The binder covers a largely hydrophobic patch on the conjugative transfer signal peptidase TraF from Nitrosomonas, formed by strands near both ends of the target sequence together with neighbouring strands and loops. The binder has 64 residues, with two helices and two strands, and its second strand pairs with the target's N-terminal strand.

Target sequence: MGFYKIVDEPVGKGAYVSFCPPQDEVFDMAMARHYISTGNCPGGYGMLLKRVFAQAGDTVSIGGAGIKVNGELLPNSVQLKTDIDGSELPQYRLGEKMLGDSEYLLMSDVNPNSFDARYFGLIVSLQIQHVVEPVFTWGY

Starting binder: NKKEKEEKQIEELLKELPKFVAKSSNLKELFDSVRKFFSSKGFEITLFSDSDGNIWFPVKPLNQ

Predicted starting complex, target first:
Amino acid sequence: MGFYKIVDEPVGKGAYVSFCPPQDEVFDMAMARHYISTGNCPGGYGMLLKRVFAQAGDTVSIGGAGIKVNGELLPNSVQLKTDIDGSELPQYRLGEKMLGDSEYLLMSDVNPNSFDARYFGLIVSLQIQHVVEPVFTWGY
Amino acid sequence: NKKEKEEKQIEELLKELPKFVAKSSNLKELFDSVRKFFSSKGFEITLFSDSDGNIWFPVKPLNQ
């Protein structure tokens, strides 16, 4: 958690970005469970801030054992069966795929309870609203 | 140049953010105090947030 400054930089691997969740059942569930707030995104969703872990040309797979990017397993990417309140999380599956020009893998690698690509899959560039840089961050 | 001076001034103001975090009891109080601080220095700050406690923003000179 922390403060991030909006910057005029292209989206790329390692960057922090904000995105509007697409209107899908998984994000309706997320709003009902308060993983996302209400906001000004289409569907009444609030935005989420995540980090780019893969982009066009990277090879990604998503499964129960975790997320692989270019053959390497990401830390803290094991799919949890339930959230911290005991509610079941979707067990999203993506077979090995090379990402297309508008596709991004968005994660939080420091929070094992993060609502991220383990459960909602890839996000497309049209959903991304800001590129940001950390200014002051603390704890988790 | 003028843009570089504004960016340096903004960077100096951003160094004060930890003080506002330390003294605020909630997001509304934090946002209000940070907005007032930047406004007193001639800048508008618009704050976005998510449920994970991330806060992100642009800063613009007032009256532009």
């Amino acid at each position: 958690m922390g403060f991030y400054k909006i910057v005029d930089e292209p989206v790329g691997k390692g960057a922090y970005v904000s995105f509007c969740p697409p209107q899908d059942e998984v994000f309706d569930m997320a709003m009902a469970r308060h993983y996302i707030s209400t906001g000004n995104c289409p569907g009444g969703y609030g935005m989420l801030l995540k980090r780019v872990f893969a982009q066009a040309g990277d090879t990604v797979s998503i499964g129960g054992a975790g997320i692989k990017v270019n053959g390497e397993l990401l830390p803290n990417s094991v799919q949890l069966k339930t959230d911290i309140d005991g509610s079941e999380l979707p067990q999203y599956r993506l077979g090995e795929k090379m990402l297309g020009d508008s596709e991004y893998l968005l994660m939080s690698d420091v929070n094992p309870n993060s609502f991220d690509a383990r459960y909602f899959g890839l996000i497309v560039s049209l959903q991304i609203q800001h590129v940001v840089e950390p200014v002051f961050t603390w704890g988790y | 140049n003028k843009k570089e001076k504004e960016e340096k001034q903004i960077e100096e103001l951003l160094k004060e953010l930890p003080k506002f975090v330390a003294k605020s009891s909630n997001l509304k109080e934090l946002f209000d105090s940070v907005r007032k601080f930047f406004s007193s220095k001639g800048f508008e700050i618009t704050l976005f947030s998510d449920s994970d406690g991330n806060i992100w923003f642009p800063v613009k000179p007032l009256n532009q």

All structures here are computed, and every effect on binding is assessed from those modelled complexes rather than measured. Each variant is built on the running best, initially the starting binder, and replacements are always in the binder.

Variant 1 has glutamine in place of Asn1, leucine in place of Phe20, asparagine in place of Ser39 and phenylalanine in place of Trp56. Only Trp56, on the second strand, has steady target contacts, lying against Tyr4, Ile6, Ser18, Met47, Leu49 and Val132 and hydrogen bonding to His130. The set merits attention because it severely impairs predicted binding. No reliable placement emerges. Phenylalanine lacks the indole hydrogen-bond donor, but the other replacements may also contribute.

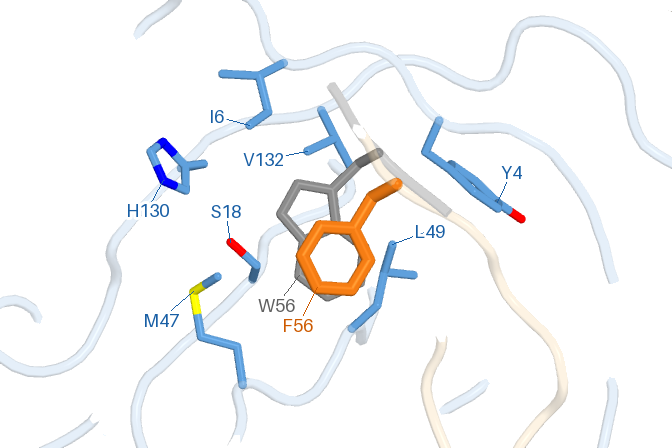
Phenylalanine (new, orange) in place of Trp56 (old, gray), with target residues including Tyr4, Leu49 and His130 in blue. These views use one predicted model apiece and draw its polar contacts as dashes; some don't hold up in repeat predictions, and the text doesn't count them.

Variant 2 has phenylalanine in place of Ser51, tyrosine in place of Ile55 and leucine in place of Trp56. Ser51, in the loop between the strands, hydrogen bonds to the backbone of target Tyr35, while Ile55, beside the tryptophan, pairs with target Gly2 and Tyr4 and touches Phe3. The model returns greatly impaired binding. The complex is uncertain, possibly because two new rings crowd the loop and paired strand.

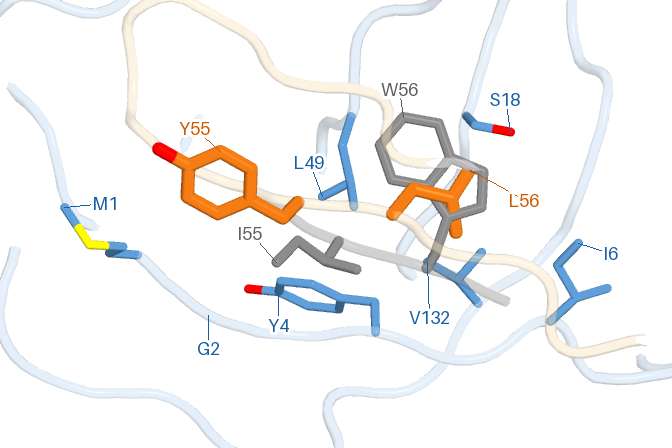
Leucine in place of Trp56 and tyrosine in place of Ile55, with target Gly2, Tyr4 and Leu49.

Variant 3 has threonine in place of Ser51, serine in place of Asn54 and leucine in place of Trp56. Ser51 bonds to target Tyr35, and the other two share target Tyr4 and Leu49. In terms of predicted binding, this is a long step backward from the running best. The binder finds no dependable position, perhaps because two side chains covering the same patch shrink together.

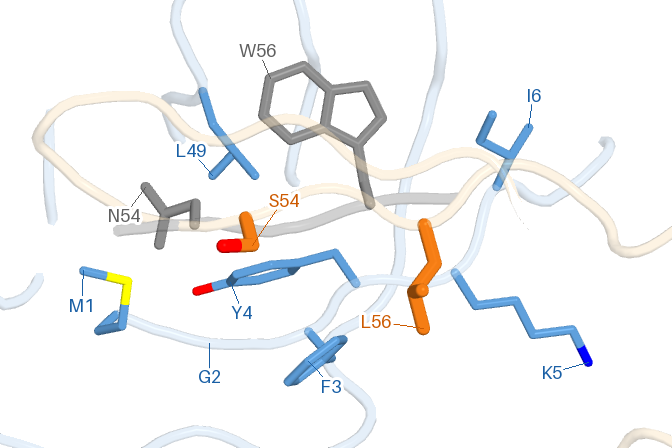
Leucine in place of Trp56 and serine in place of Asn54, with target Tyr4, Ile6 and Leu49.

Variant 4 has leucine in place of Pro18, glutamate in place of Val21, alanine in place of Leu30 and tyrosine in place of Phe57. The three helical residues together cover target Phe3, Phe136 and Trp138, and Phe57 lies along target Phe3 to Ile6. The computed bottom line is far poorer binding. No trustworthy contacts remain to inspect, though a charge facing aromatic rings is a plausible liability.

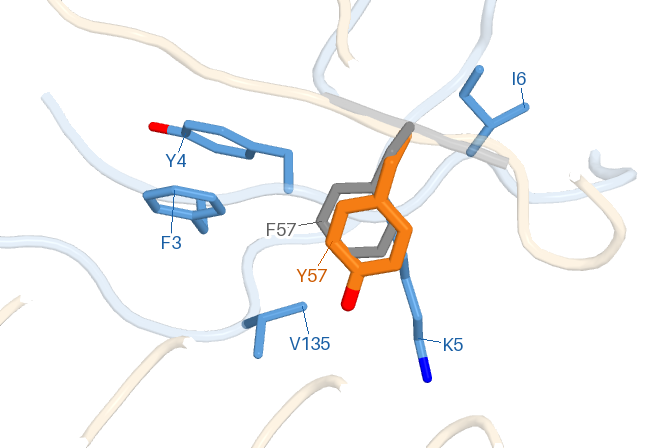
Tyrosine in place of Phe57, with target Phe3, Lys5 and Val135.

Variant 5 has alanine in place of both Gly53 and Ile55, and valine in place of Phe57. All three make backbone hydrogen bonds to the target's N-terminal strand. The combination is worth noting because it sharply weakens modelled binding. Docking is unresolved, which suggests that strand pairing needs support from large side chains, or from glycine's flexibility at the turn.

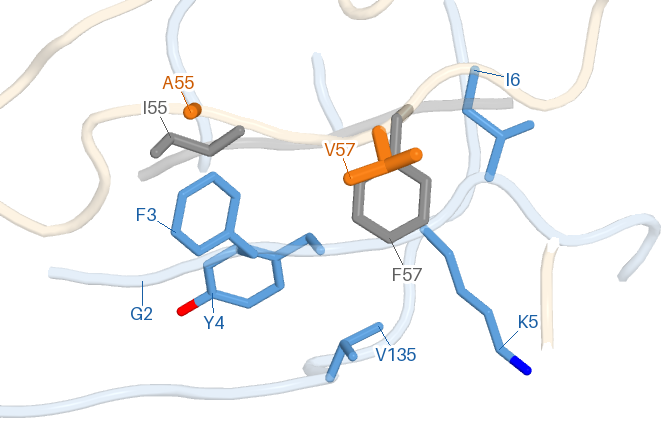
Valine in place of Phe57 and alanine in place of Ile55, with target Gly2, Phe3 and Tyr4.

Variant 6 has valine in place of Leu30, leucine in place of Phe48 and tryptophan in place of Asn54. Leu30 meets target Phe3, Phe48 on the first strand meets target Ile6, Met47 and His130, and Asn54 meets target Tyr4 and Leu49. Model output indicates much weaker binding. The binder cannot be placed reliably, so lost packing and added bulk both remain possible causes.

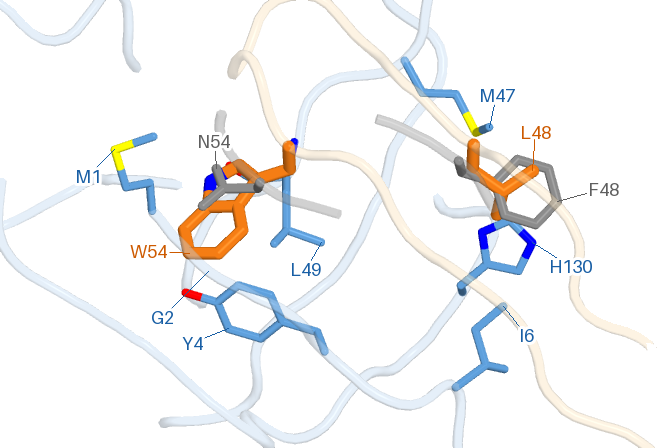
Tryptophan in place of Asn54 and leucine in place of Phe48, overlaid on the earlier pose, with target Tyr4, Met47 and Leu49.

Variant 7 has glutamate in place of Leu14, tyrosine in place of both Phe48 and Trp56, and histidine in place of Phe57. Leu14, on the first helix, rests on target Val135, and the aromatic residues all contact target Ile6. For predicted binding, this is a large loss relative to the running best. No convincing complex forms, plausibly because all four replacements bring polar groups to a hydrophobic surface.

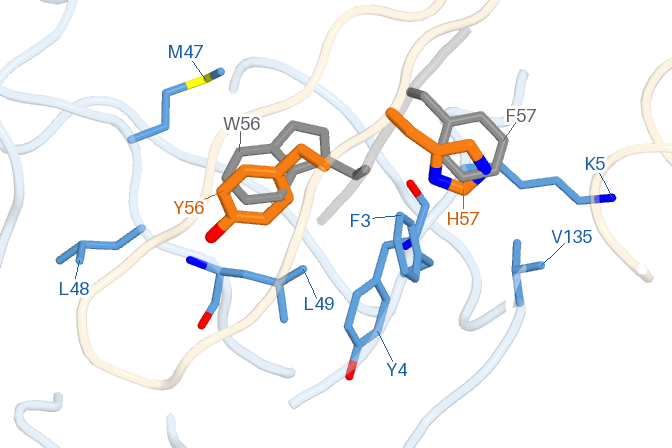
Tyrosine in place of Trp56 and histidine in place of Phe57, with target Phe3, Tyr4 and Leu49.

Variant 8 has leucine in place of Val21, alanine in place of Ser49, asparagine in place of Gly53 and histidine in place of Phe57. Val21 and Phe57 share target Phe3, Ser49 grazes target Met47, and Gly53 pairs with target Gly2. The net prediction is far poorer binding. The arrangement is uncertain, and although histidine may cover Phe3 poorly, its effect is not isolated.

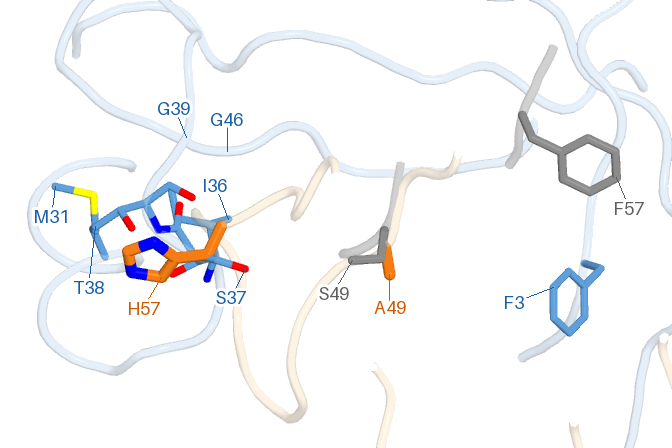
Histidine in place of Phe57 and alanine in place of Ser49, overlaid on the earlier pose, with target Phe3, Ile36 and Ser37.

Variant 9 has methionine in place of both Val21 and Asp52, and threonine in place of Trp56. Val21 faces the target's aromatic cluster, loop residue Asp52 forms a salt bridge with target Lys50, and Trp56 spans several target strands. The set deserves a look because it impairs predicted binding. Met21 keeps target Phe3 and Trp138, but the salt bridge disappears and Thr56 only skims the surface. Binder Ser51 gains target Ser37, while Phe48 loses its packing. Threonine is probably too small and polar here.

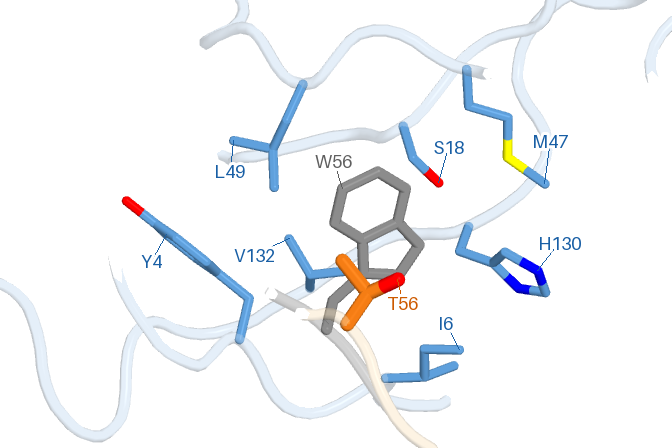
Threonine in place of Trp56, with target Tyr4, Ile6, Leu49 and Val132.

Variant 10 has serine in place of Asn1, arginine in place of Lys5, lysine in place of Glu44 and leucine in place of Trp56. Of these, only Trp56 steadily engages the target, including the bond to His130. The model reports improved binding, and this variant succeeds the starting binder as the running best. Leu56 retains target Tyr4, Leu49 and Val132. Binder Leu30 gains target Trp138 and Asp52 bonds to target Asn111, while binder Val21 and Phe48 lose some packing. A compact hydrophobe may let the binder settle differently, though the other replacements could share the credit. Leu56 alone evidently does not account for variants 2 and 3.

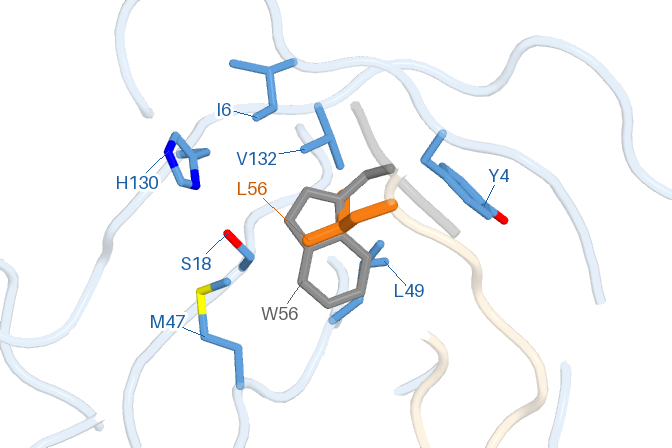
Leucine in place of Trp56, with target Tyr4, Leu49 and Val132.

Variant 11 has tryptophan in place of Asp52 and methionine in place of both Ile55 and Phe57. Asp52 now bonds to target Lys50, Asn111 and Ser114, and the other two lie against target Phe3. In terms of modelled binding, this falls far behind the running best. No reliable fit is found, consistent with losing a polar network and putting flexible side chains on the paired strand.

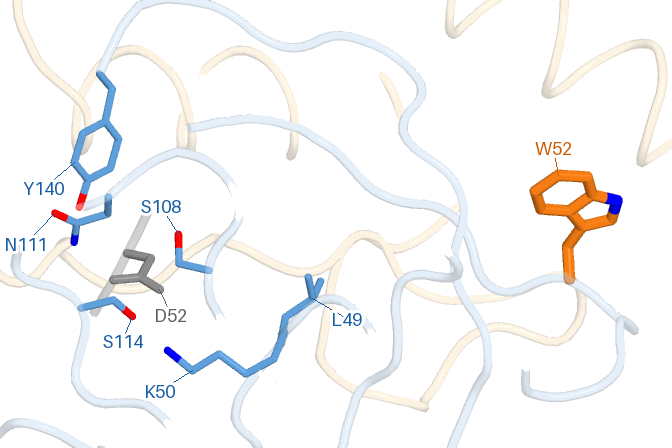
Tryptophan in place of Asp52, overlaid on the earlier pose, with target Lys50, Asn111 and Ser114.

Variant 12 has valine in place of Leu17, leucine in place of Asp50 and glutamate in place of Asp52. Leu17 touches target Phe3, Asp50 touches target Leu48 and bonds to the Leu49 backbone, and Asp52 pairs with target Lys50. The upshot is much poorer predicted binding. The binder's position is ill defined, perhaps partly because a leucine side chain cannot accept a hydrogen bond.

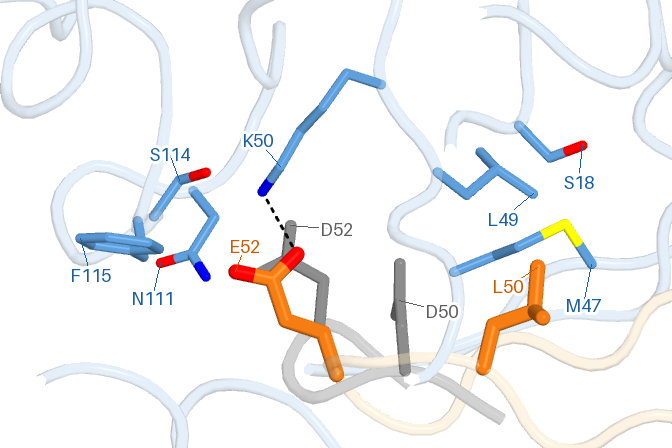
Glutamate in place of Asp52 and leucine in place of Asp50, with target Leu49, Lys50 and Asn111.

Variant 13 has histidine in place of Asp50, glutamate in place of Asp52 and alanine in place of Phe57. The aspartates hold target Leu49 and Lys50, and Phe57 covers target Phe3, Tyr4, Lys5 and Val135. The trio is of interest because it greatly reduces expected binding. The model settles on no clear complex, and either the missing ring or the altered turn could be responsible.

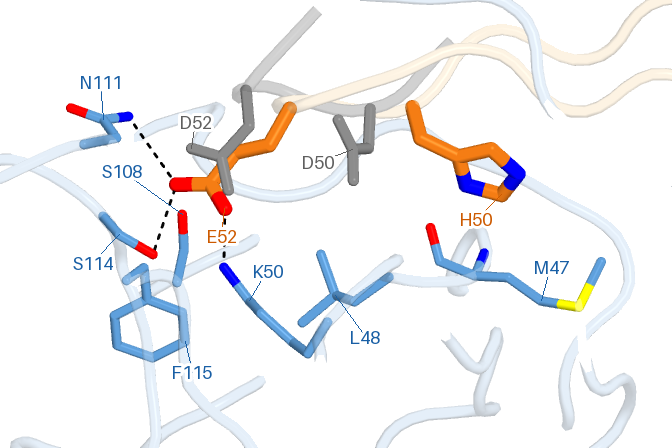
Glutamate in place of Asp52 and histidine in place of Asp50, with target Leu48, Lys50 and Ser114.

Variant 14 has asparagine in place of Lys19, serine in place of Asn26 and glutamine in place of Pro58. These sit in the first helix, the following loop and the second strand, none with steady target contact in the running best. Model output shows improved binding, and all three are carried forward. Gln58 and Phe48 of the binder pack against target Ile6, Asp50 shifts from target Leu48 to Met47, and Ser51 moves from target Tyr35 to Ile36. Removing proline may regularize the strand, although no variant tests this alone.

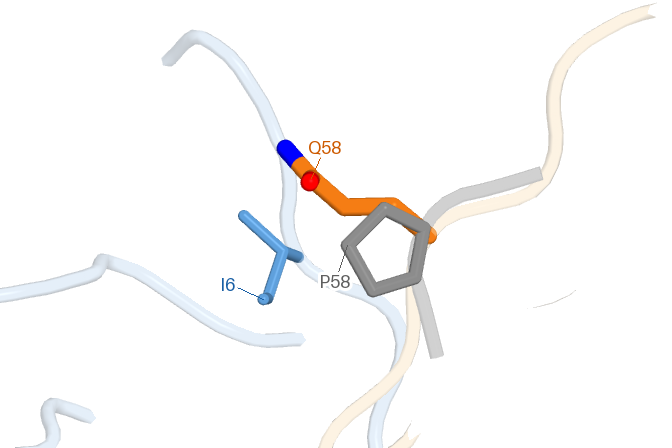
Glutamine in place of Pro58, with the old binder overlaid on the new pose beside target Ile6.

Variant 15 has lysine in place of Pro18, proline in place of Leu47 and glutamine in place of Ser51. Pro18 rests on target Phe136, Leu47 brushes target Phe3, and Ser51 hydrogen bonds to target Ser37 and Met47. For computed binding, this is a major step back from the running best. Lys18 keeps its partner, Pro47 has none, and Gln51 bonds to the backbone of target Tyr35 instead. Proline may distort the first strand, and glutamine seems too long for serine's bonds.

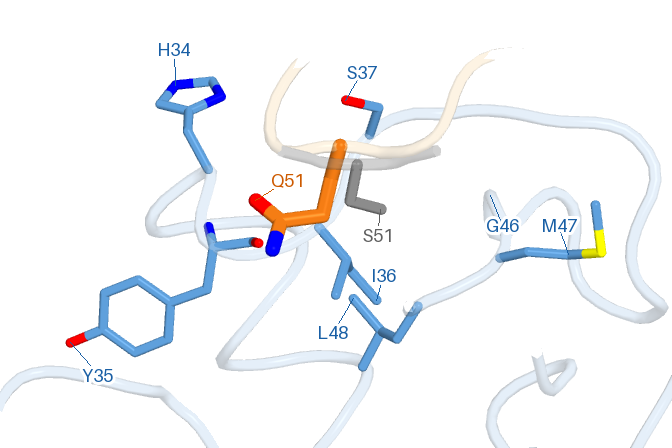
Glutamine in place of Ser51, with target Tyr35, Ile36, Ser37 and Met47.

Variant 16 has lysine in place of Ser25, glutamate in place of Leu27 and glutamate in place of Gln58. The first two, around the start of the second helix, lack steady target contacts, while Gln58 lies against target Ile6. The overall prediction is improved binding, making this the running best. Glu58 only grazes Ile6 and the others still make no steady contact, so the contacts do not explain the gain.

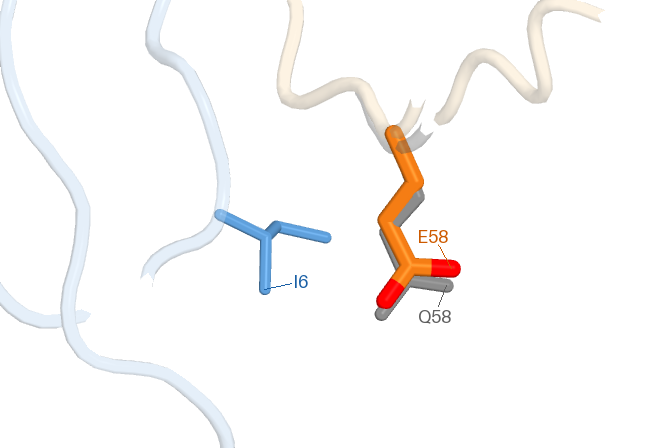
Glutamate in place of Gln58, with target Ile6.

Variant 17 has alanine in place of Pro18, tryptophan in place of Ser51 and methionine in place of Leu56. Pro18 meets target Phe136, Ser51 bonds to target Ser37 and Met47, and Leu56 covers target Ile6, Leu49 and Val132. The set is instructive because it strongly impairs predicted binding. Ala18 and Met56 keep much of that packing, but Trp51 moves to target His34 and Tyr35, and binder Asn54 loses its bond to target Gly2. As in variant 15, losing serine's bonds is a likely contributor.

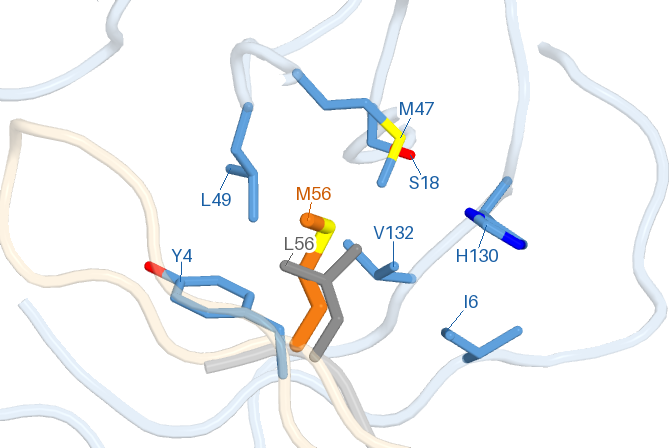
Methionine in place of Leu56, with target Ser18, Leu49 and Val132.

Variant 18 has phenylalanine in place of Leu17 and methionine in place of both Val21 and Phe57. Leu17 touches target Phe3, Val21 touches target Phe136 and Trp138, and Phe57 covers target Phe3 to Lys5 and Val135. The model gives much weaker binding. All three new side chains pack only against Phe3, although Met57 preserves the backbone pairing. Binder Pro18 and Leu30 also lose packing, and Asp50 loses its bond to target Leu49. Strand pairing appears insufficient without broad hydrophobic coverage.

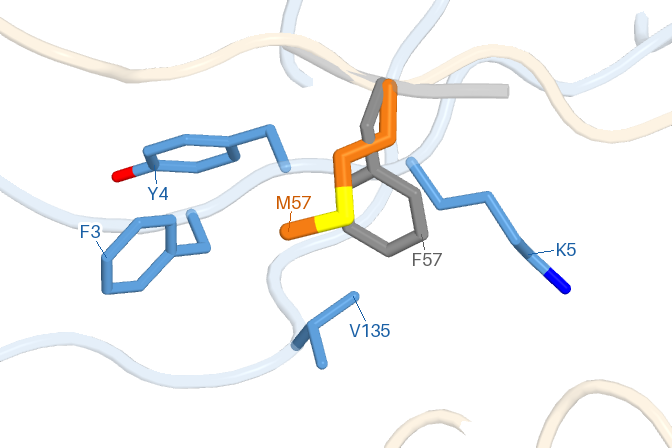
Methionine in place of Phe57, with target Phe3, Tyr4, Lys5 and Val135.

Variant 19 has isoleucine in place of Leu30, valine in place of Leu47, asparagine in place of Asp50 and glutamate in place of Asp52. Both leucines contact target Phe3, Asp50 bonds to the backbone of target Leu49, and Asp52 now only skims the target. In terms of predicted binding, this is far below the running best. Ile30 keeps Phe3 and Glu52 forms a salt bridge with target Lys50, but Val47 loses contact, Asn50 lacks the backbone bond, and Ser51 loses its bonds to target Ser37. The salt bridge apparently cannot offset these losses.

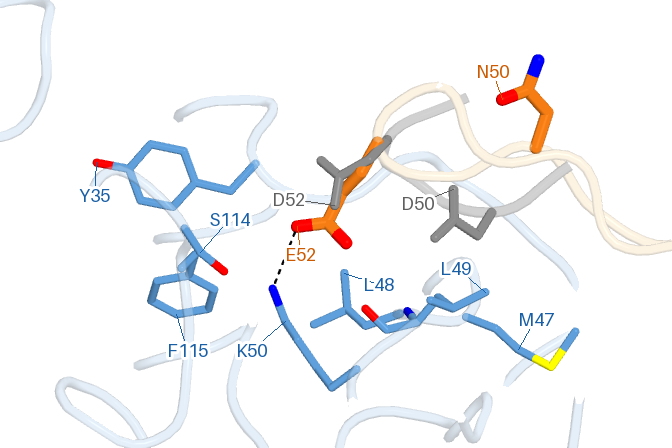
Glutamate in place of Asp52 and asparagine in place of Asp50, with target Leu48, Leu49 and Lys50.

The best design overall is variant 16, with a confidently modelled interface and predicted binding far better than at the start. It differs from the starting binder by Ser1, Arg5, Asn19, Lys25, Ser26, Glu27, Lys44, Leu56 and Glu58.

Final binder: SKKEREEKQIEELLKELPNFVAKSKSEKELFDSVRKFFSSKGFKITLFSDSDGNILFEVKPLNQ

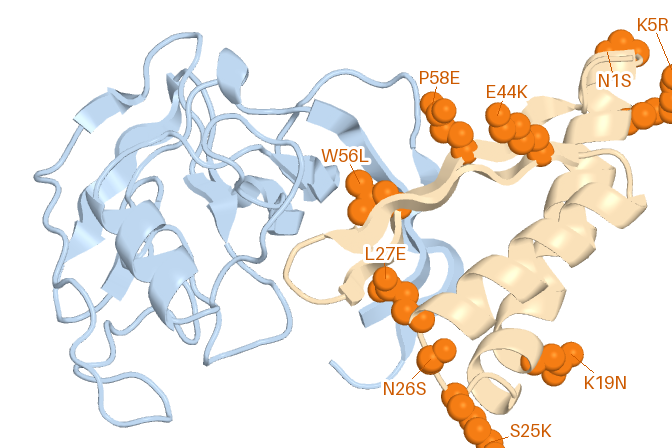
The final complex, with the target pale blue, the binder pale orange and side chains that differ from the start as orange spheres.

The predictions favor a binder that pairs a strand with target Gly2, Tyr4 and Ile6 and supports it with hydrophobic side chains. These are isoleucine at position 55, leucine at 56 facing target Ile6, Leu49 and Val132, and phenylalanine at 57. Binder Leu17, Leu30 and Leu47 surround target Phe3, and Phe48 meets target Ile6, while binder Leu14, Pro18 and Val21 cover target Val135, Phe136 and Trp138. At the turn, short polar residues are preferred, with Asp50 bonding to the backbone of target Leu49 and Ser51 to target Ser37 and Met47. Position 58 and several positions outside the interface accept polar or charged residues.

The predictions disfavor variants that enlarge Ser51, replace Asp50, Asp52 or Phe57, put proline in the first strand, or bring polar groups onto the hydrophobic face. Because every variant combines several replacements, these preferences for individual positions remain inferences.